Side-chain replacements in a minibinder against a plant bHLH ACT-like domain

The starting design is a 93-residue minibinder modelled against an ACT-like domain protein of the bHLH transcription factors of flowering plants (Mesangiospermae).

Target: MQVSVSSVELEKKRGFRINVSMEKSQPELLTSVLEAFEELGLDVLDADVSCADDTAFRLEALGSSQSEAAERSVDEQMVRHAVLQAIKKCMDGSSI

Starting design: SPSRTVSFHKRRTPAPDEPGAFIWEAEARERDVDGRESLVFAMRLRESRAGEIRVLSLDAPGMPGLRIEAPTAQRGVFLAADAYIAQFLARSQ

Backbone model:
Amino acid sequence: MQVSVSSVELEKKRGFRINVSMEKSQPELLTSVLEAFEELGLDVLDADVSCADDTAFRLEALGSSQSEAAERSVDEQMVRHAVLQAIKKCMDGSSI
Amino acid sequence: SPSRTVSFHKRRTPAPDEPGAFIWEAEARERDVDGRESLVFAMRLRESRAGEIRVLSLDAPGMPGLRIEAPTAQRGVFLAADAYIAQFLARSQ
């Protein structure tokens, strides 16, 4: 499992590009990542996902700050941690 | 590759005719082991400045009966994608 986050500038807003690579697909992962973004005050502008039935999974998402407060308070480490926690929850806990 | 795959893409852009409104575009496709692609869903949604969602187009041959019944366009799109991925994984068991 690999999670990377980089900062980008999106039309004068601070944004983040996230890449997730996993050997196993996880149910409800996309909505869990969305919830993590919402908790940080980020919008998801773009998302690209590929999932293979031999369990390869890749996600790339582009998020931007919803407000100046989120822009000042959110950094790459916070985003990476939130995404990692969302993925770990999906891996450890099952929703039925 | 000989495996079956699903891809999902989504994009949000400003609506050209209303400041503060957005167009949401999302599609999911399945590719079989022979490389043939089939459409799971394709949708275009308009989210007004006030947050009202209007379905501009929805074609979902891979998810018959798909409807967007969520409080936001973003959540509706992600729920559809997660639902199909779950369906896809279940067929592999």

The binder's first strand pairs with the target strand running from Asp43 to Ala52, with backbone hydrogen bonds extending from binder Arg4 to Arg12. Alongside it, the binder's helix lies against a target helix: Phe78 covers target Leu30, Leu34, Val44 and Ala47, Asp82 hydrogen-bonds to target Leu30 and Thr31, and Arg75 forms a salt bridge with target Glu35.

All structures and binding effects described here, however plausible, are computed and not measured. Each round modifies the reference, meaning the best design so far, and is compared with it.

Round 1. The replacements R11F and F78W give a predicted loss. On the strand, Phe11 rests on target Asp46, which Arg11 only grazed. In the helix, Trp78 retains target Leu30, Leu34 and Val44 but not Ala47. The larger indole may fit this hydrophobic patch less well, although removing a positive charge near Asp46 could also matter. The starting design remains the reference.

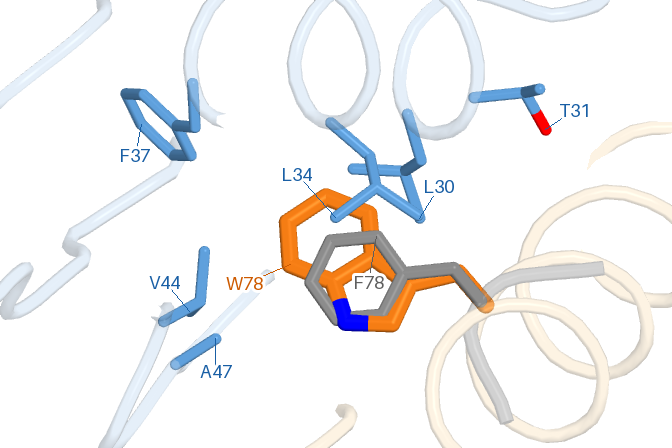
F78W near target Leu30, Leu34, Val44 and Ala47, with the old side chain gray, the new one orange and target residues blue. In every panel, a dashed line is a polar contact in that particular model; the text follows the consensus of the predictions, so the two can differ.

Round 2. With S7M and R11Y, the design is expected to be a weaker binder, and both are discarded. Neither larger strand residue finds a real partner: Met7 only brushes target Val49, and Tyr11 target Leu45 and Asp46, much as their predecessors did. Binder Lys10 also loses its hydrogen bond to the target Leu45 backbone, so the added bulk seems to disturb the strand without compensation.

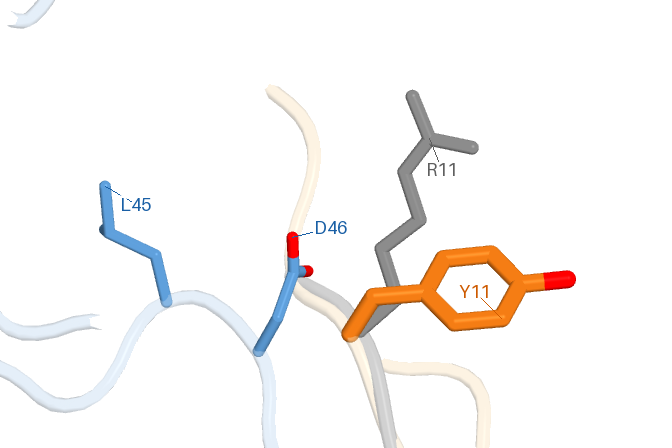
R11Y beside target Leu45 and Asp46.

Round 3. The pair K10R and R11L is strongly disfavored by the calculation. Lys10 made a backbone pairing with target Ala47; Arg10 pairs with Leu45 instead and forms a salt bridge with Asp43, while Leu11 has no lasting contact. The pose shifts, with binder Val6 now pairing with target Val49 and Arg4 with Cys51. The strand has slipped by two residues, which probably costs more than the salt bridge returns. The reference is unchanged.

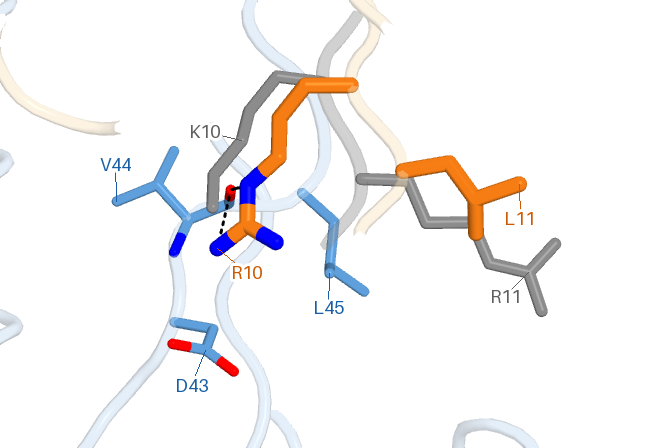
K10R and R11L near target Asp43, Val44 and Leu45, with the old binder laid onto the new pose.

Round 4. Combining S7L with D82E gives a predicted gain. Leu7 lies against target Ser50, whereas Ser7 hardly reached the target. Glu82 preserves the hydrogen bonds of Asp82 to the target Leu30 and Thr31 backbone and adds packing on Thr31. A carboxylate suits this site, since the first turn of a helix exposes unpaired amide groups. Either replacement could be responsible, and both enter the new reference.

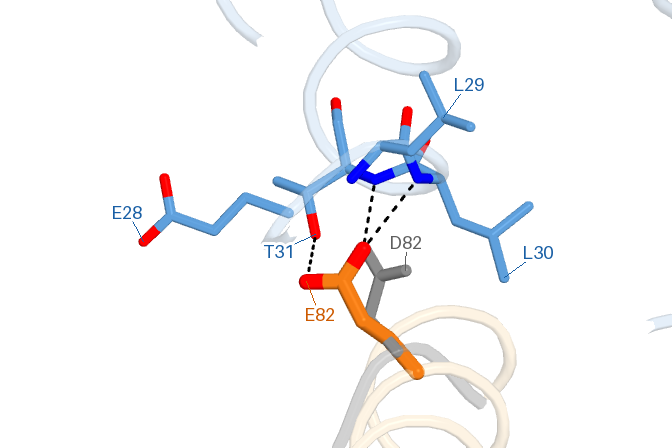
D82E beside target Glu28, Leu29, Leu30 and Thr31.

Round 5. The variant carrying S3A and V6T underperforms in silico and is set aside. In the reference, loop residue Ser3 hydrogen-bonds to target Asp54, which alanine's methyl group cannot do. Thr6 keeps the backbone pairing of Val6 with target Cys51, but binder Leu7 and Ile85 lose their contacts with target Ser50 and Cys51, respectively. The missing hydrogen bond or looser packing could explain the result.

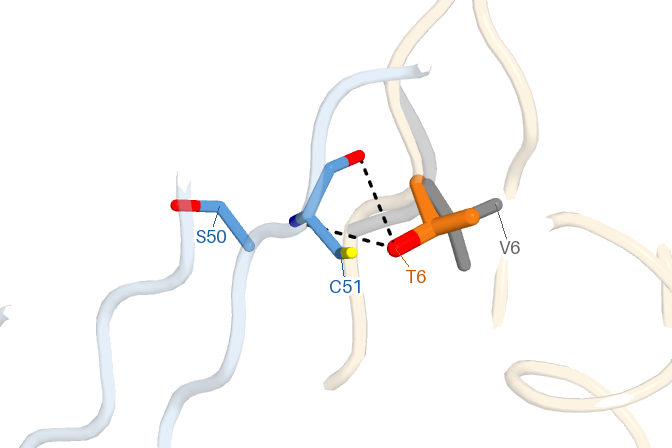
V6T next to target Ser50 and Cys51.

Round 6. Together, R75K and E82L produce a large predicted loss, and neither is retained. Arg75 formed salt bridges with target Glu35 and Glu38, whereas the shorter Lys75 scarcely reaches Glu38. Leu82 touches target Pro27 but cannot accept the hydrogen bonds that tied Glu82 to Leu30 and Thr31. The binder's helix thus gives up polar anchors at both positions, a likely reason for the size of the loss.

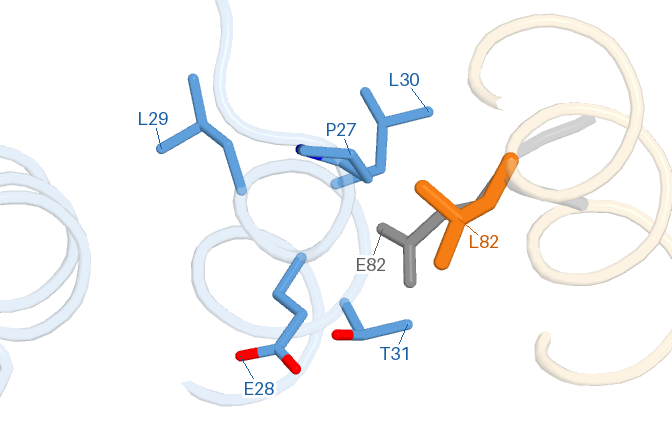
E82L near target Pro27, Glu28, Leu30 and Thr31.

Round 7. A design with K10M and L79E outperforms the reference in silico and succeeds it. Met10 gives up the lysine's hydrogen bond to the target Val44 backbone, but keeps the pairing with Ala47 and packs along the whole stretch from Val44 to Ala47. A flexible, uncharged side chain plausibly suits this partly hydrophobic surface. Glu79, like Leu79, only skims target Thr31, so the contacts point to Met10 without isolating it.

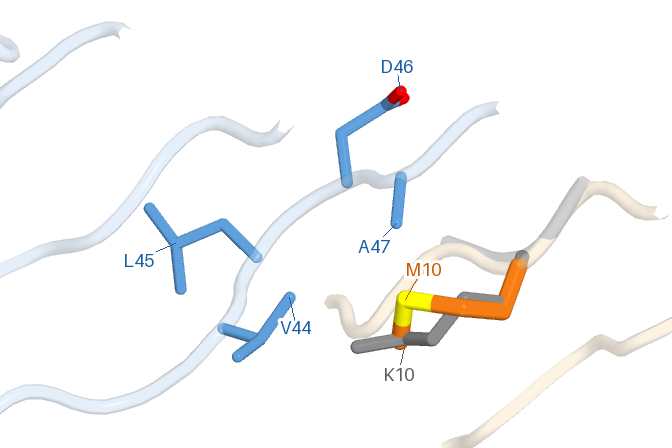
K10M along target Val44, Leu45, Asp46 and Ala47.

Round 8. Introducing Q74H and E82P is expected to weaken binding. Gln74 lay against target Leu34 and Val44 and hydrogen-bonded to the Val44 backbone; His74 keeps only a faint contact with Glu38. Pro82 touches target Leu30 but loses the hydrogen bonds of Glu82, and proline may also distort the binder's helix. The round 7 design stays in place.

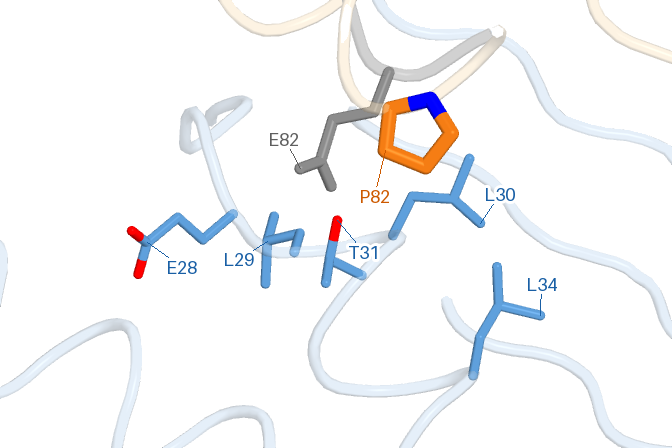
E82P near target Glu28, Leu30, Thr31 and Leu34.

Round 9. The calculation disfavors F8L with S92E, so both are dropped. Leu8 pairs with and packs against target Val49 just as Phe8 did, although it offers less hydrophobic surface. Late in the helix, Ser92 touched target Asp53, but Glu92 makes no stable contact, perhaps because the like charges repel. Binder Arg4 also loses a hydrogen bond to Asp53.

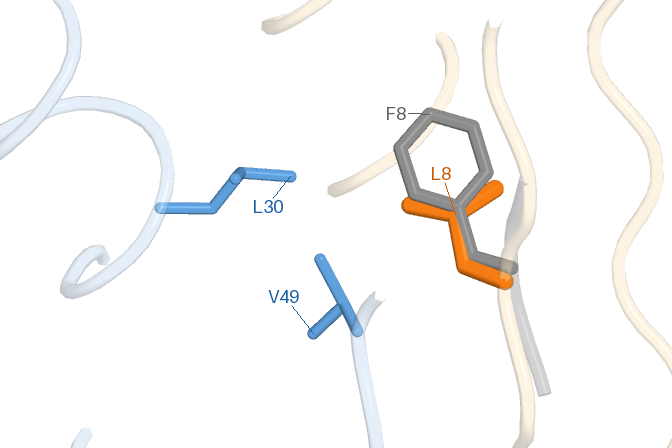
F8L beside target Leu30 and Val49.

Round 10. E82D and S92N leave predicted binding about the same, and the reference stands. Asp82 still hydrogen-bonds to target Thr31, with a backbone bond to Glu28 in place of the one to Leu30. Asn92 rests on target Asp53 as serine did. Either acidic residue therefore appears workable at position 82, which cautions against crediting the round 4 gain to glutamate alone.

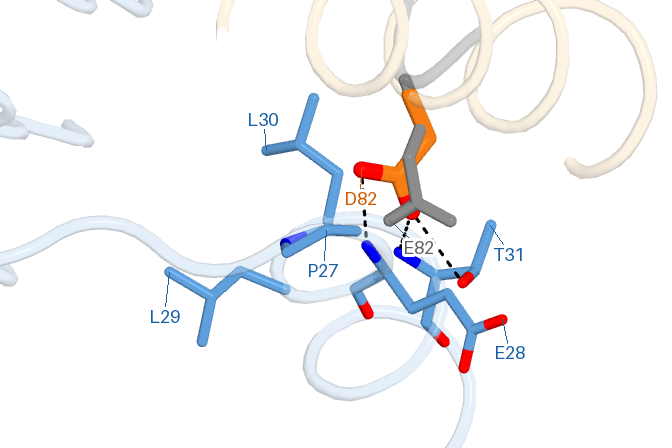
E82D near target Glu28, Leu30 and Thr31.

Round 11. The replacements R75Q and E79R are roughly neutral in silico and are not adopted. Arg75 packed on target Leu34 and formed a salt bridge with Glu38; Gln75 substitutes a hydrogen bond to Glu38. Arg79 is as marginal to target Thr31 as Glu79 was. Unless the effects cancel, a neutral hydrogen-bond donor suffices at position 75, and the charge at position 79 matters little.

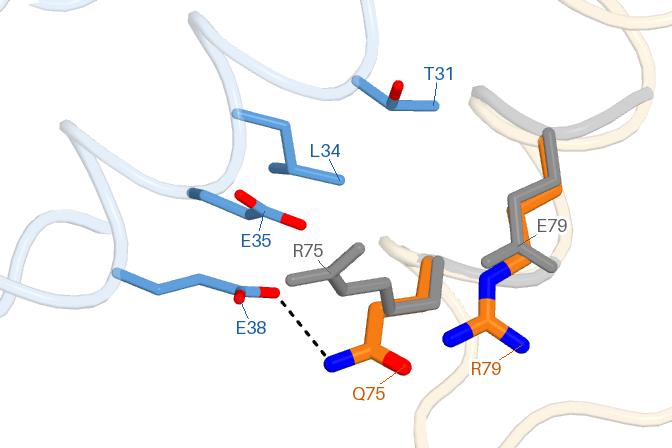
R75Q and E79R facing target Thr31, Leu34, Glu35 and Glu38.

Round 12. For I85F with L89H, the result is a predicted loss. Ile85 and Leu89, a helical turn apart, both packed against target Cys51. Phe85 contacts target Leu30 and Val49 instead, and the more polar His89 only grazes Cys51 and its surroundings. Leaving the cysteine less well covered may be the cost, and the aliphatic pair is kept.

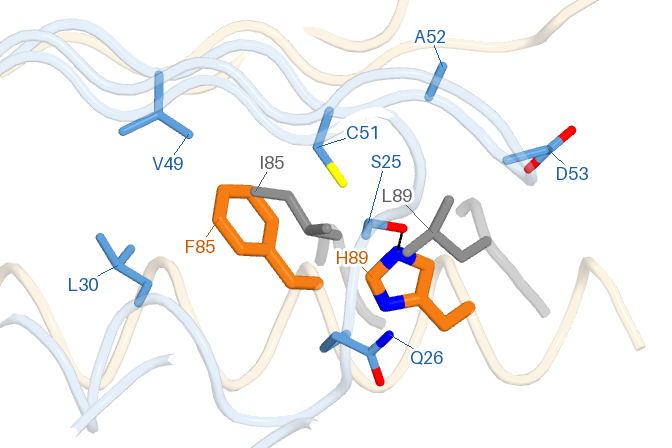
L89H and I85F around target Leu30, Val49 and Cys51.

Round 13. With F8A and H9L, the design is expected to be a weaker binder and is not carried forward. Ala8 maintains the backbone pairing with target Val49 but loses the packing supplied by the phenyl ring. Leu9 lies against target Asp48 and cannot hydrogen-bond to it as His9 did. Each replacement removes a chemically well-matched contact, and their shares cannot be separated.

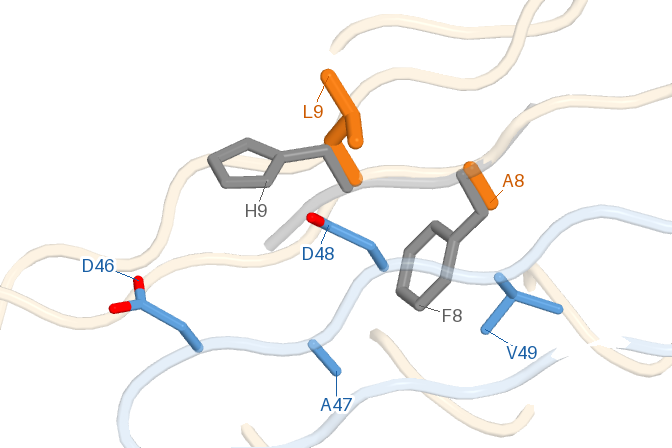
F8A and H9L opposite target Asp48 and Val49.

Round 14. V6A and L7M make little difference to the prediction, leaving the reference as it is. Ala6 keeps the pairing with target Cys51, which uses only backbone atoms. Met7 gives up leucine's contact with target Ser50, while binder Ser92 gains a hydrogen bond to target Asp53. The Ser50 contact seems dispensable, or at least easily offset.

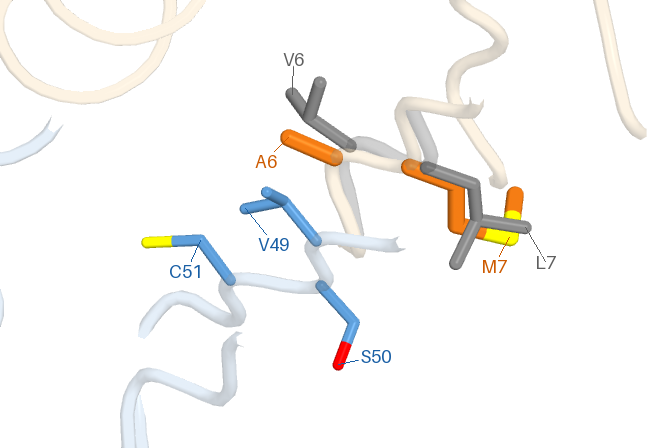
V6A and L7M along target Val49, Ser50 and Cys51.

Round 15. The calculation rates V6G with L89R about level with the reference, which is retained. Even glycine preserves the backbone pairing with target Cys51. Arg89 leaves Cys51 to hydrogen-bond with target Ser25 and the Gln26 backbone, and binder Phe88 takes up packing on the cysteine. These new contacts may make up for the missing leucine.

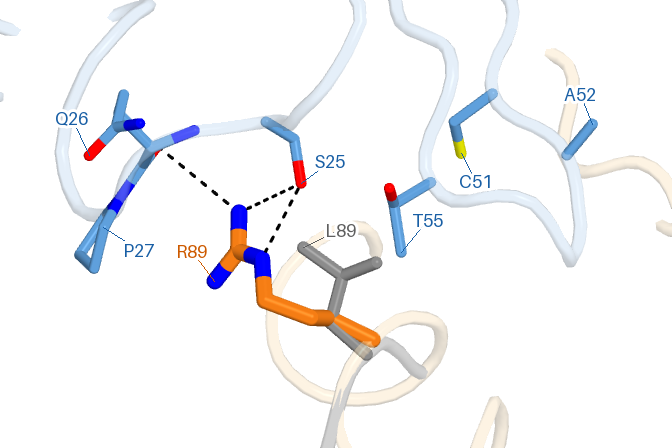
L89R near target Ser25, Gln26 and Cys51.

Round 16. D34R and I68L bring no appreciable predicted change and are not kept. Both positions lie in binder loops and have no persistent target contact before or after replacement. Elsewhere, binder Arg11 gains a salt bridge with target Asp46 and Phe78 regains Ala47, while Arg12 loses packing on Asp43. No direct contact explains these adjustments.

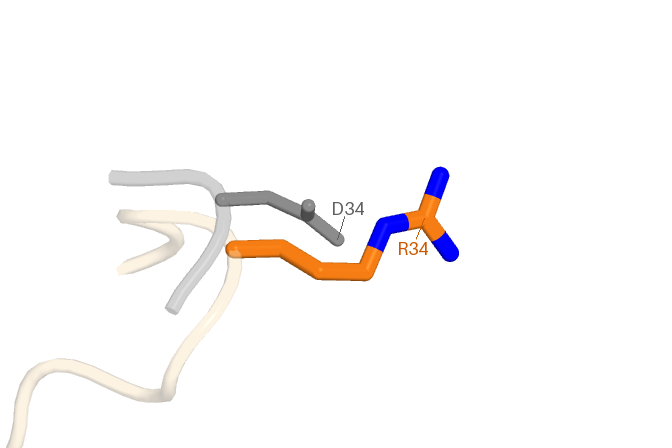
D34R, with no target residue close enough to be drawn.

The best design overall is that of round 7, which carries S7L, K10M, L79E and D82E. Its interface is modelled with confidence, and it is predicted to be a far better binder than the starting design.

Final design: SPSRTVLFHMRRTPAPDEPGAFIWEAEARERDVDGRESLVFAMRLRESRAGEIRVLSLDAPGMPGLRIEAPTAQRGVFEAAEAYIAQFLARSQ

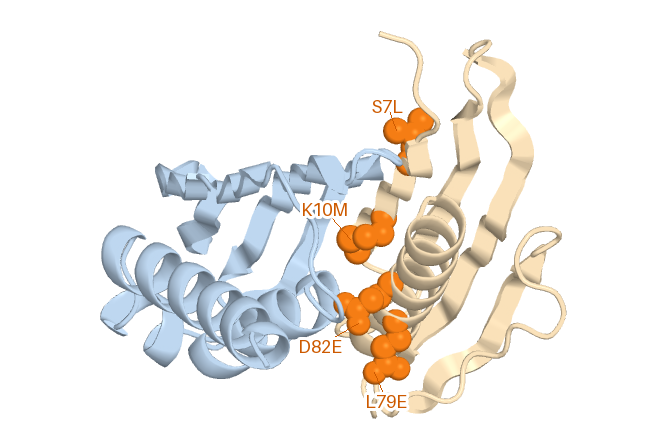
The final complex, with the target pale blue, the binder pale orange and side chains that differ from the start as orange spheres.

Although every replacement was tested in a pair, the predictions favor a consistent arrangement. The binder strand should hold its register, with Arg4, Val6, Phe8, Met10 and Arg12 opposite target Asp53, Cys51, Val49, Ala47 and Leu45, respectively. The best design has a flexible hydrophobic residue at position 10, an aromatic at 8, a hydrogen-bonding partner for target Asp48 at 9, and arginines at 4 and 12 for target Asp53 and Asp43. Position 6 tolerates small side chains.

On the binder's helix, the predictions favor glutamate or aspartate at 82 for the start of the target helix, Phe78 over target Leu30, Leu34 and Val44, Gln74 for the Val44 backbone, and arginine or glutamine at 75 for Glu38. Aliphatic residues at 85 and 89 cover target Cys51, although arginine at 89 can find other partners. The changes to avoid, each seen only in disfavored pairs, include Arg10 with its shifted register, hydrophobic residues in place of Arg11, smaller residues at 8, tryptophan at 78, leucine or proline at 82, and glutamate at 92 beside target Asp53.